The target is an SH3 domain-containing protein from Thermomonosporaceae.

Target sequence: MKTLYKAAIAVMAGVMGTGTVAVPAAFADAGPAGVPVAVPAVNAYAKGLVTSHHRLAIRARPTTHSRVLGHLHPGQIVDIKCWARGQSVHGDRTWYRLGISTPEWVAGRYIRIIKGRVHHC

Starting nanobody, numbered sequentially along the chain: QLQLVESGGGLVQPGGSLRLSCEASGSTDGILVNAWYRQAPGKQRELVAWIPNDDDTHYADSVKGRFTISRDNAKNTVYLQMNSLRPEDTAIYYCAAYVDTDDDVERHWGKGTPVTVSS

Predicted structure:
């Protein structure tokens, strides 16, 4: 990587003196007078590049035998929440969970992580 | 901003070779991946090859063994060497760059260079 990844910065202010509290910018709440609590929200999900030739099935579970929920397209960038082991696809047992609230999975064989780090679910 | 300019396309006989070039200018430091795509008439644009910063290259199955992607960082130029060309390789070839931004990755396109493989 020639470019440094920007880290998500979440600042939880510690106690400073008696009861000073700073919170993230989204809440803009301060403890005793004047303590800034602003922290810019940054997307913590890794970015995956879809490297398949054709559309890539999105699955309900990490297996090609589960219900197809939709498709990703070659060259698409997607948010990746975490990884888990599942069915082997062309020798690769890695499956990625997409960065949305409902569990949706894609075979890792067809995803290249190009930004960020992916944790085990 | 980042500009991508392709060159090297043209008319070639089956079995022939072409070398495409993609010169990048402007803000090139944020590029994470360089890629070549192609679009045949009436078809969707498809990935041909890509080269990330660590040079772990990838190719579409239809071009493996015939096409080679490479990069010259001193010239800010990405190449696609296309050998053993076939009529089905006929398409407009597009250079692409995937660029790191604050919270996301943006894909940038060149204008394309046409390749015709015909007797």
């Amino acid at each position: 990587m020639k470019t440094l990844y920007k880290a998500a910065i979440a600042v939880m202010a510690g106690v400073m003196g008696t009861g000073t509290v700073a919170v993230p910018a989204a809440f803009a709440d301060a403890g005793p007078a004047g303590v800034p609590v602003a922290v810019p929200a940054v997307n913590a999900y890794a970015k995956g590049l879809v490297t398949s030739h054709h559309r890539l099935a999105i699955r309900a579970r990490p297996t090609t035998h589960s219900r197809v929920l939709g498709h990703l397209h070659p060259g698409q960038i997607v948010d990746i929440k975490c990884w888990a082991r599942g069915q082997s696809v062309h020798g690769d047992r890695t499956w990625y969970r997409l960065g949305i609230s409902t569990p949706e999975w894609v075979a890792g064989r067809y995803i290249r992580i190009i930004k960020g780090r992916v944790h085990h679910c | 901003q980042l500009q991508l300019v392709e060159s090297g396309g043209g008319l070639v006989q089956p079995g022939g070779s072409l070398r495409l070039s993609c010169e990048a200018s402007g803000s090139t430091d944020g590029i994470l991946v360089n890629a070549w795509y192609r679009q045949a008439p009436g078809k969707q644009r498809e990935l041909v090859a890509w080269i990330p910063n660590d040079d772990d290259t990838h190719y579409a199955d239809s071009v493996k063994g015939r096409f080679t992607i490479s990069r010259d960082n001193a010239k800010n130029t990405v190449y696609l060497q296309m050998n053993s060309l076939r009529p089905e390789d006929t398409a407009i070839y597009y250079c692409a760059a995937y660029v790191d931004t604050d919270d996301d990755v943006e894909r940038h396109w060149g204008k394309g260079t046409p390749v015709t493989v015909s007797s």

All structures and outcomes here come from comparing computed models of the complex, and none has been measured.

Trial 1 makes the substitution V105F in CDR3, which is predicted to weaken binding greatly. The original valine nestles among target K47, I77, I114 and K115, whereas the phenylalanine variant cannot be placed reliably on the target. A ring is probably too bulky for that space. The starting design remains the reference, the best design so far, on which the next trial is built.

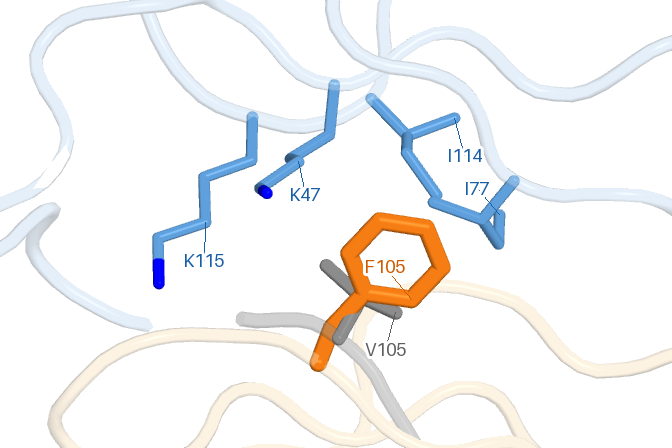
V105F laid onto the earlier pose beside target K47, I77, I114 and K115, with the old side chain gray, the new one orange and target residues blue. These views use one predicted model apiece and draw its polar contacts as dashes; the text goes by what most predictions agree on, which may be fewer bonds.

Trial 2 combines P52I and H58F in CDR2, and it comes out ahead in the prediction. Isoleucine rests against target R112, as proline did. The histidine only grazed target T51, but the phenylalanine lies against target H53. The pose shifts, bringing binder framework residue L47 onto target P74 and breaking the salt bridge from binder D54 to target R112. Added nonpolar packing may outweigh the lost charge pair, though neither substitution can be credited alone. Both enter the reference.

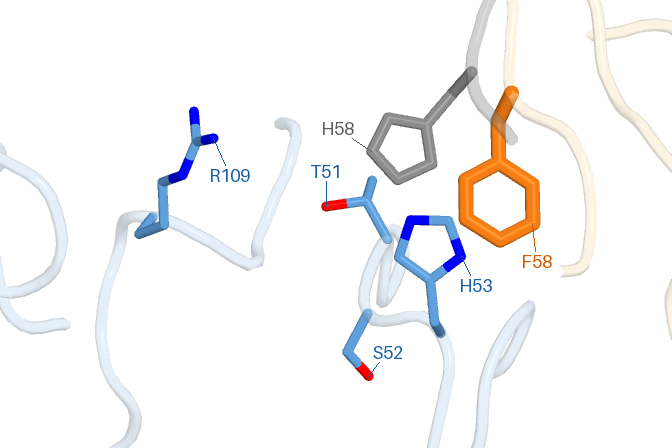
H58F with target T51, S52, H53 and R109.

Trial 3 pairs I31V in CDR1 with I52K in CDR2 and is expected to reduce affinity sharply. No dependable pose emerges. Binder I31 had no stable contact, while I52 touched target R112, so a lysine repelled by that arginine is the likelier cause, although the pair leaves this unproven.

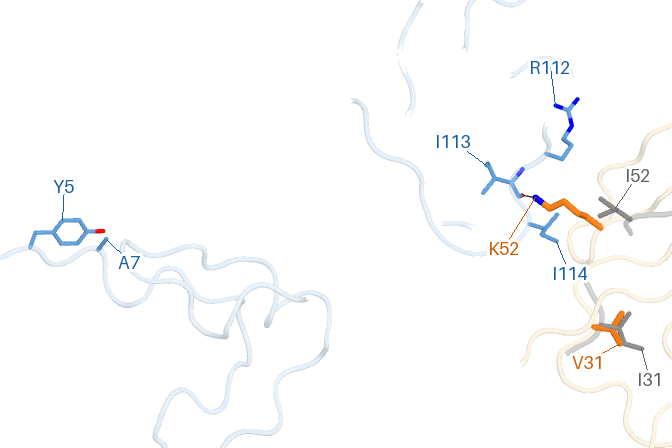
I52K and I31V with target Y5, A7, R112, I113 and I114.

In trial 4, the CDR2 substitution D56Y is predicted to destabilize the complex. Aspartate forms a salt bridge with target R112, whereas tyrosine merely leans on it in a shifted pose. Aromatic contact seems a poor exchange for the complementary charge, and D56 stays.

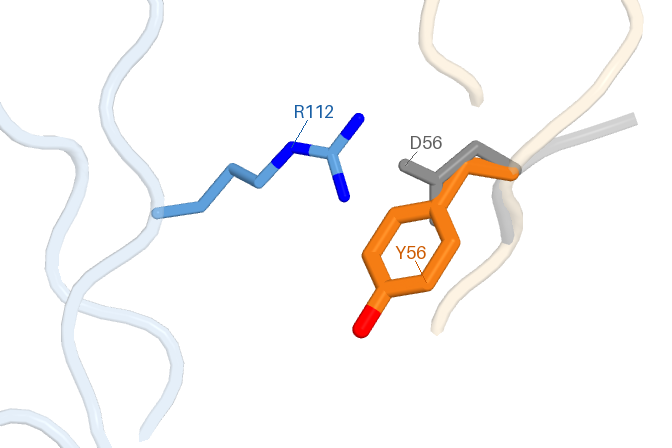
D56Y beside target R112, with the old binder laid onto the new pose.

Trial 5, F58S in CDR2 with T101W in CDR3, leaves predicted binding about the same. Serine only brushes target H53, where phenylalanine packed, and binder D61 loses its hydrogen bond to that histidine. At binder position 101, a backbone hydrogen bond to target K115 gives way to a faint touch. These losses do not explain the neutral result, and neither substitution is kept.

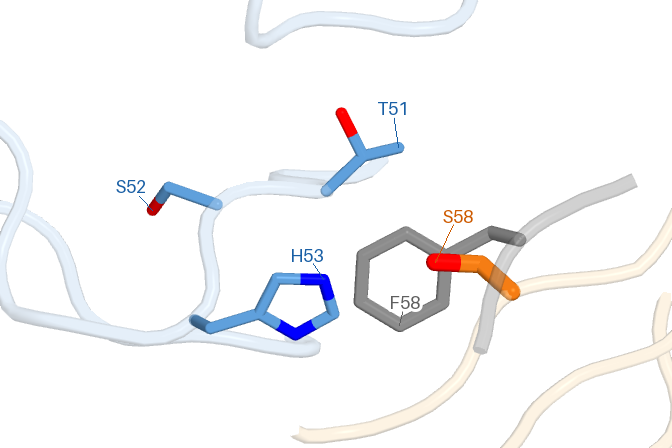
F58S with target T51, S52 and H53.

Trial 6 puts Y98F and V105A into CDR3, a combination predicted to be very harmful. In the reference, Y98 lies on target L49 and I77 and hydrogen bonds to the backbone of target G75. Phenylalanine lacks the hydroxyl for that bond, and alanine would fill less of the space that valine occupies. The variant has no trustworthy pose, and either loss could be responsible.

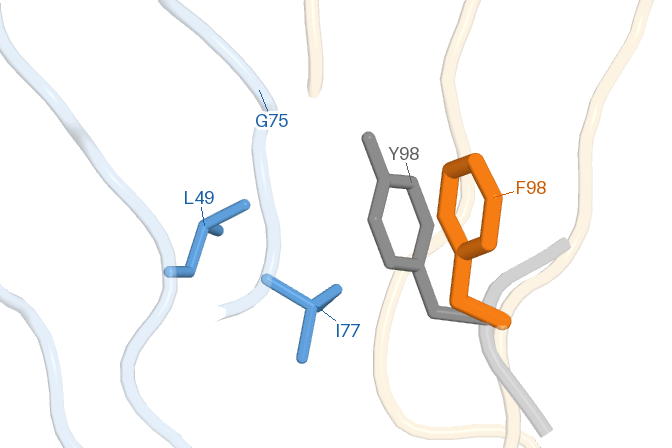
Y98F laid onto the earlier pose, with target L49, G75 and I77.

Trial 7 tests Y98M alone, and it falls far behind in the prediction. Methionine still reaches target L49 and I77, but the hydrogen bond to target G75 disappears and the pose moves. Nonpolar contact alone is apparently insufficient here: the tyrosine's rigid ring, its hydroxyl or both seem to matter.

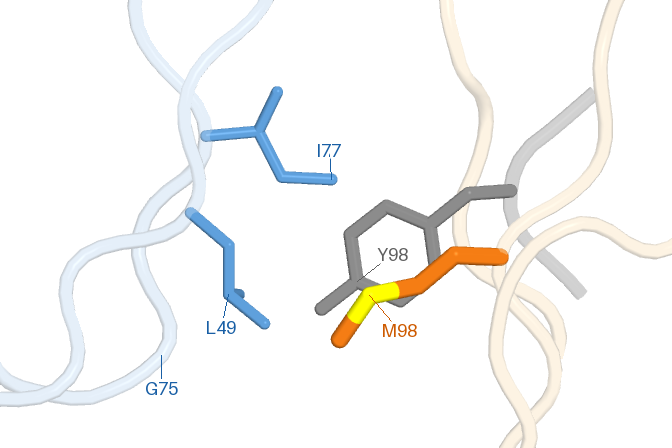
Y98M with target L49, G75 and I77.

Trial 8 introduces D102G in CDR3 and is expected to enhance affinity. The aspartate hardly met target K115, while the glycine makes a backbone hydrogen bond to it. Glycine can adopt backbone angles that other residues find costly, which may let the loop turn toward the lysine. Although binder V105 loses contact with target I114, D102G joins the reference.

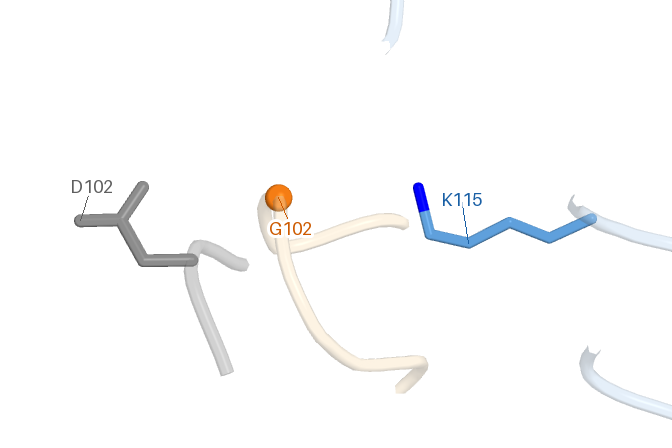
D102G with target K115.

Trial 9, F58V in CDR2, is predicted to weaken binding. In the current reference the ring covers target S52 and H53, while valine sits against target T51 instead. Binder W50 gains contact with target G75, but binder L47 and V105 lose target P74 and K115, respectively. The shorter, branched side chain may seat the binder less well, though the neutral pair containing F58S cautions against calling the ring essential.

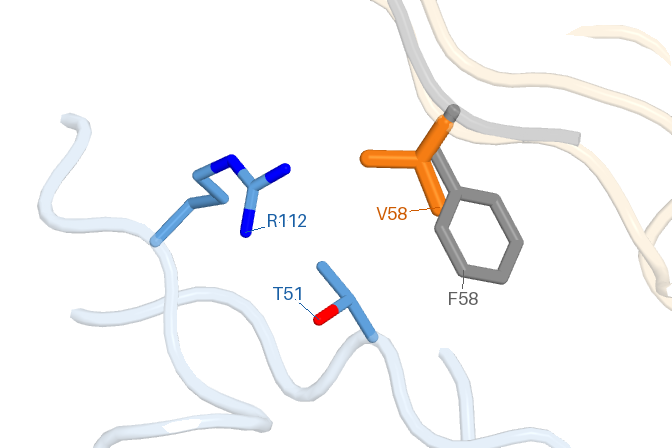
F58V with target T51 and R112, the old binder laid onto the new pose.

In trial 10, D29E in CDR1 is predicted to be harmless but no help. Neither acid holds a consistent contact with the target, so the extra methylene presumably has little to act on. The reference keeps D29.

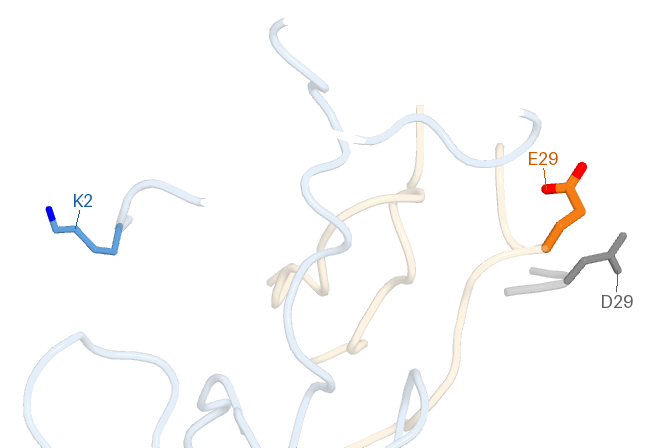
D29E with target K2.

Trial 11 makes D100Y in CDR3 and is predicted to destabilize the complex severely. Both side chains lie along target K115, but only aspartate forms a salt bridge with it. That lysine also loses its hydrogen bond to binder G102 and its packing with binder V105, while gaining contact with binder L32. The acid may hold the lysine where the rest of the loop can engage it.

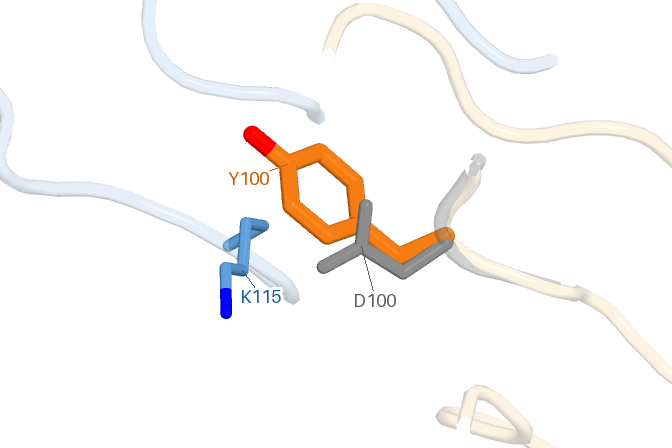
D100Y beside target K115, with the old binder laid onto the new pose.

With Y98Q in trial 12, expected affinity drops steeply. The tyrosine packed against target L49, G75 and I77, and the glutamine variant finds no convincing placement. Glutamine can form hydrogen bonds, but a flexible polar chain probably cannot replace a broad ring on this nonpolar patch.

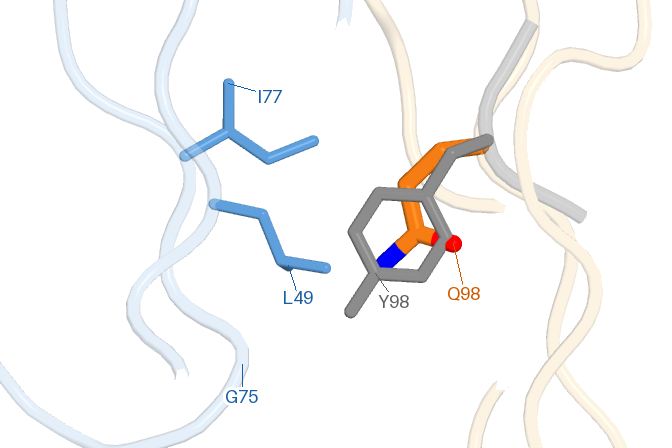
Y98Q with target L49, G75 and I77.

Trial 13 combines F58Y and Y98S, and the prediction puts it far behind the reference. The new tyrosine at binder position 58 keeps contact with target H53 and hydrogen bonds to the backbone of target S52. Serine at 98 retains only a glancing contact with target I77. Given the other results at 98, the serine is the likelier cause, and the effect of F58Y alone stays unknown.

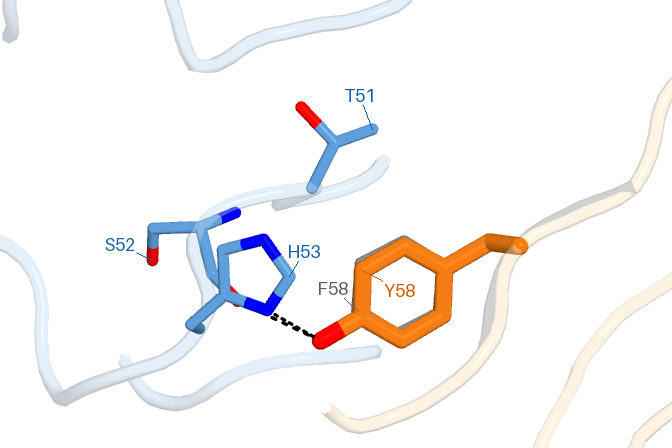
F58Y with target T51, S52 and H53, the old binder laid onto the new pose.

Trial 14 brings together D56S in CDR2 and D103N in CDR3, and is predicted to be harmful. Serine gives up the salt bridge to target R112, although binder D54 forms one as the pose shifts. Binder residue 103 skims target K47 and K115 either way and loses a light touch on target N43. The result fits a preference for an acid at 56, as in trial 4, without isolating it.

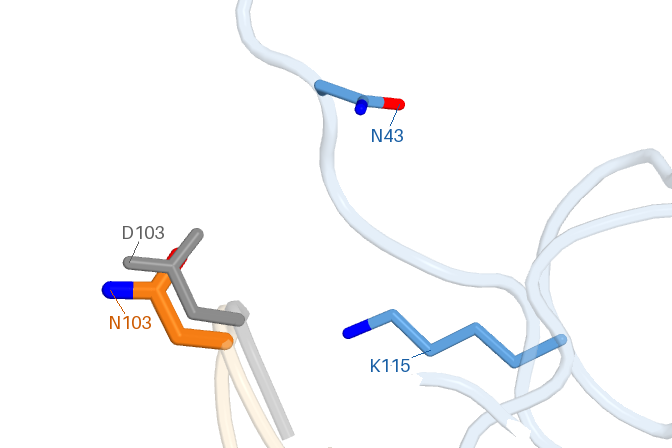
D103N with target N43 and K115.

Trial 15, F58L with Y98L, is expected to reduce affinity by a wide margin. Leucine at 58 contacts target T51 in place of S52 and H53. Leucine at 98 keeps target L49 and I77 but loses both the packing and the hydrogen bond at G75. The pose moves, and binder L47 leaves target P74. Both changes resemble earlier single substitutions with nonaromatic side chains, so both may contribute.

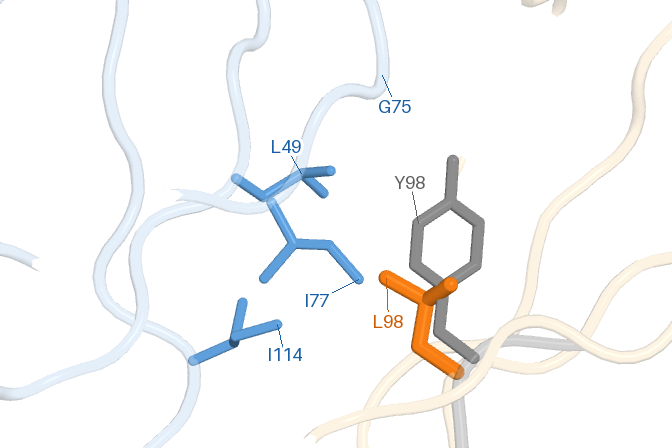
Y98L with target L49, G75, I77 and I114.

Trial 16 makes W50M in CDR2, which is predicted to strengthen binding. Tryptophan touched target L49 and T51, and methionine keeps only L49, but its neighbours gain. Binder I52 now reaches target L49, binder F58 adds target T51, and binder Y59 makes a backbone hydrogen bond to target H53. A slimmer, more flexible side chain plausibly lets CDR2 settle closer. W50M is carried into the reference.

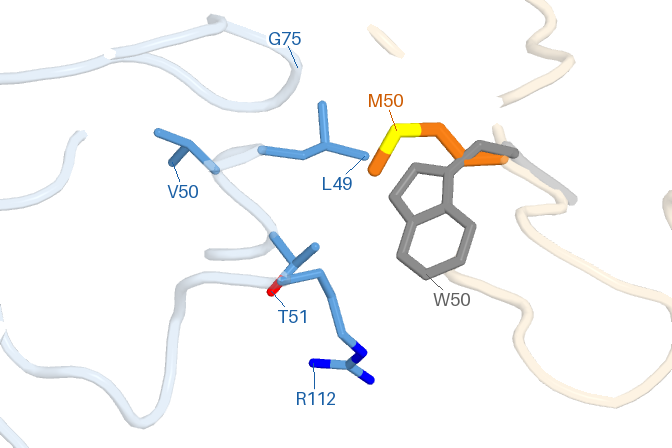
W50M with target L49, V50, T51, G75 and R112.

Trial 17 pairs M50W with F58L and comes out far behind in the prediction. Tryptophan again touches target L49 and T51, while leucine holds only T51 out of the target's T51, S52 and H53 stretch. Undoing the previous gain probably accounts for part of the drop, and losing the ring may account for the rest.

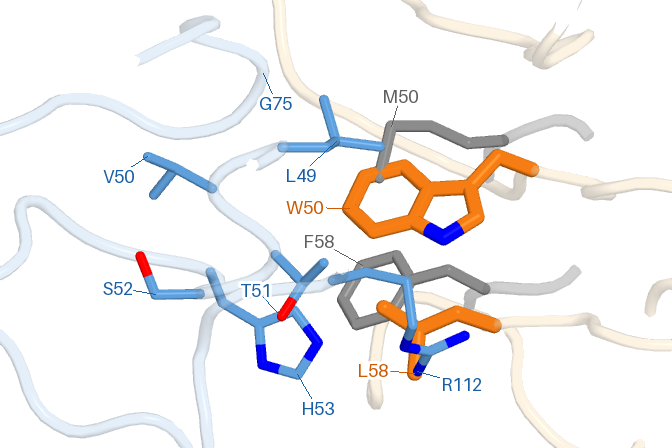
M50W and F58L with target L49, V50, T51, S52, H53, G75 and R112.

The best design overall is that of trial 16, carrying W50M, P52I, H58F and D102G. It is predicted to bind far better than the start, and its interface is modelled with confidence.

Final sequence: QLQLVESGGGLVQPGGSLRLSCEASGSTDGILVNAWYRQAPGKQRELVAMIINDDDTFYADSVKGRFTISRDNAKNTVYLQMNSLRPEDTAIYYCAAYVDTGDDVERHWGKGTPVTVSS

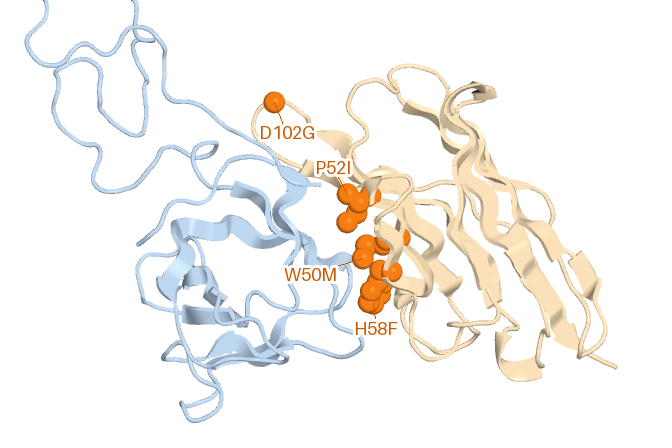
The whole final complex, with the target pale blue, the binder pale orange and side chains that differ from the start as orange spheres.

The predictions favor a binder that covers the target's nonpolar strand residues L49, I77 and I114 and meets the basic residues around them with acids. Tyrosine at binder position 98 is the clearest preference, since it combines packing with a hydrogen bond to target G75, and every variant lacking it fares far worse. Binder V33 helps cover the same patch, and a compact valine suits position 105. The acids to keep are binder D56, facing target R112, and D100, facing target K115. Binder D104 also pairs with target K47, though no trial tests it.

Around that core, the predictions favor methionine at binder position 50, glycine at 102, and the jointly introduced isoleucine at 52 and phenylalanine at 58, with that ring along the target loop from T51 to H53. They argue against replacing Y98, putting a bulky ring at 105 or trading the acids at 56 and 100 for aromatic contact. With less certainty, they also disfavor a positive charge at 52 and branched aliphatic side chains at 58.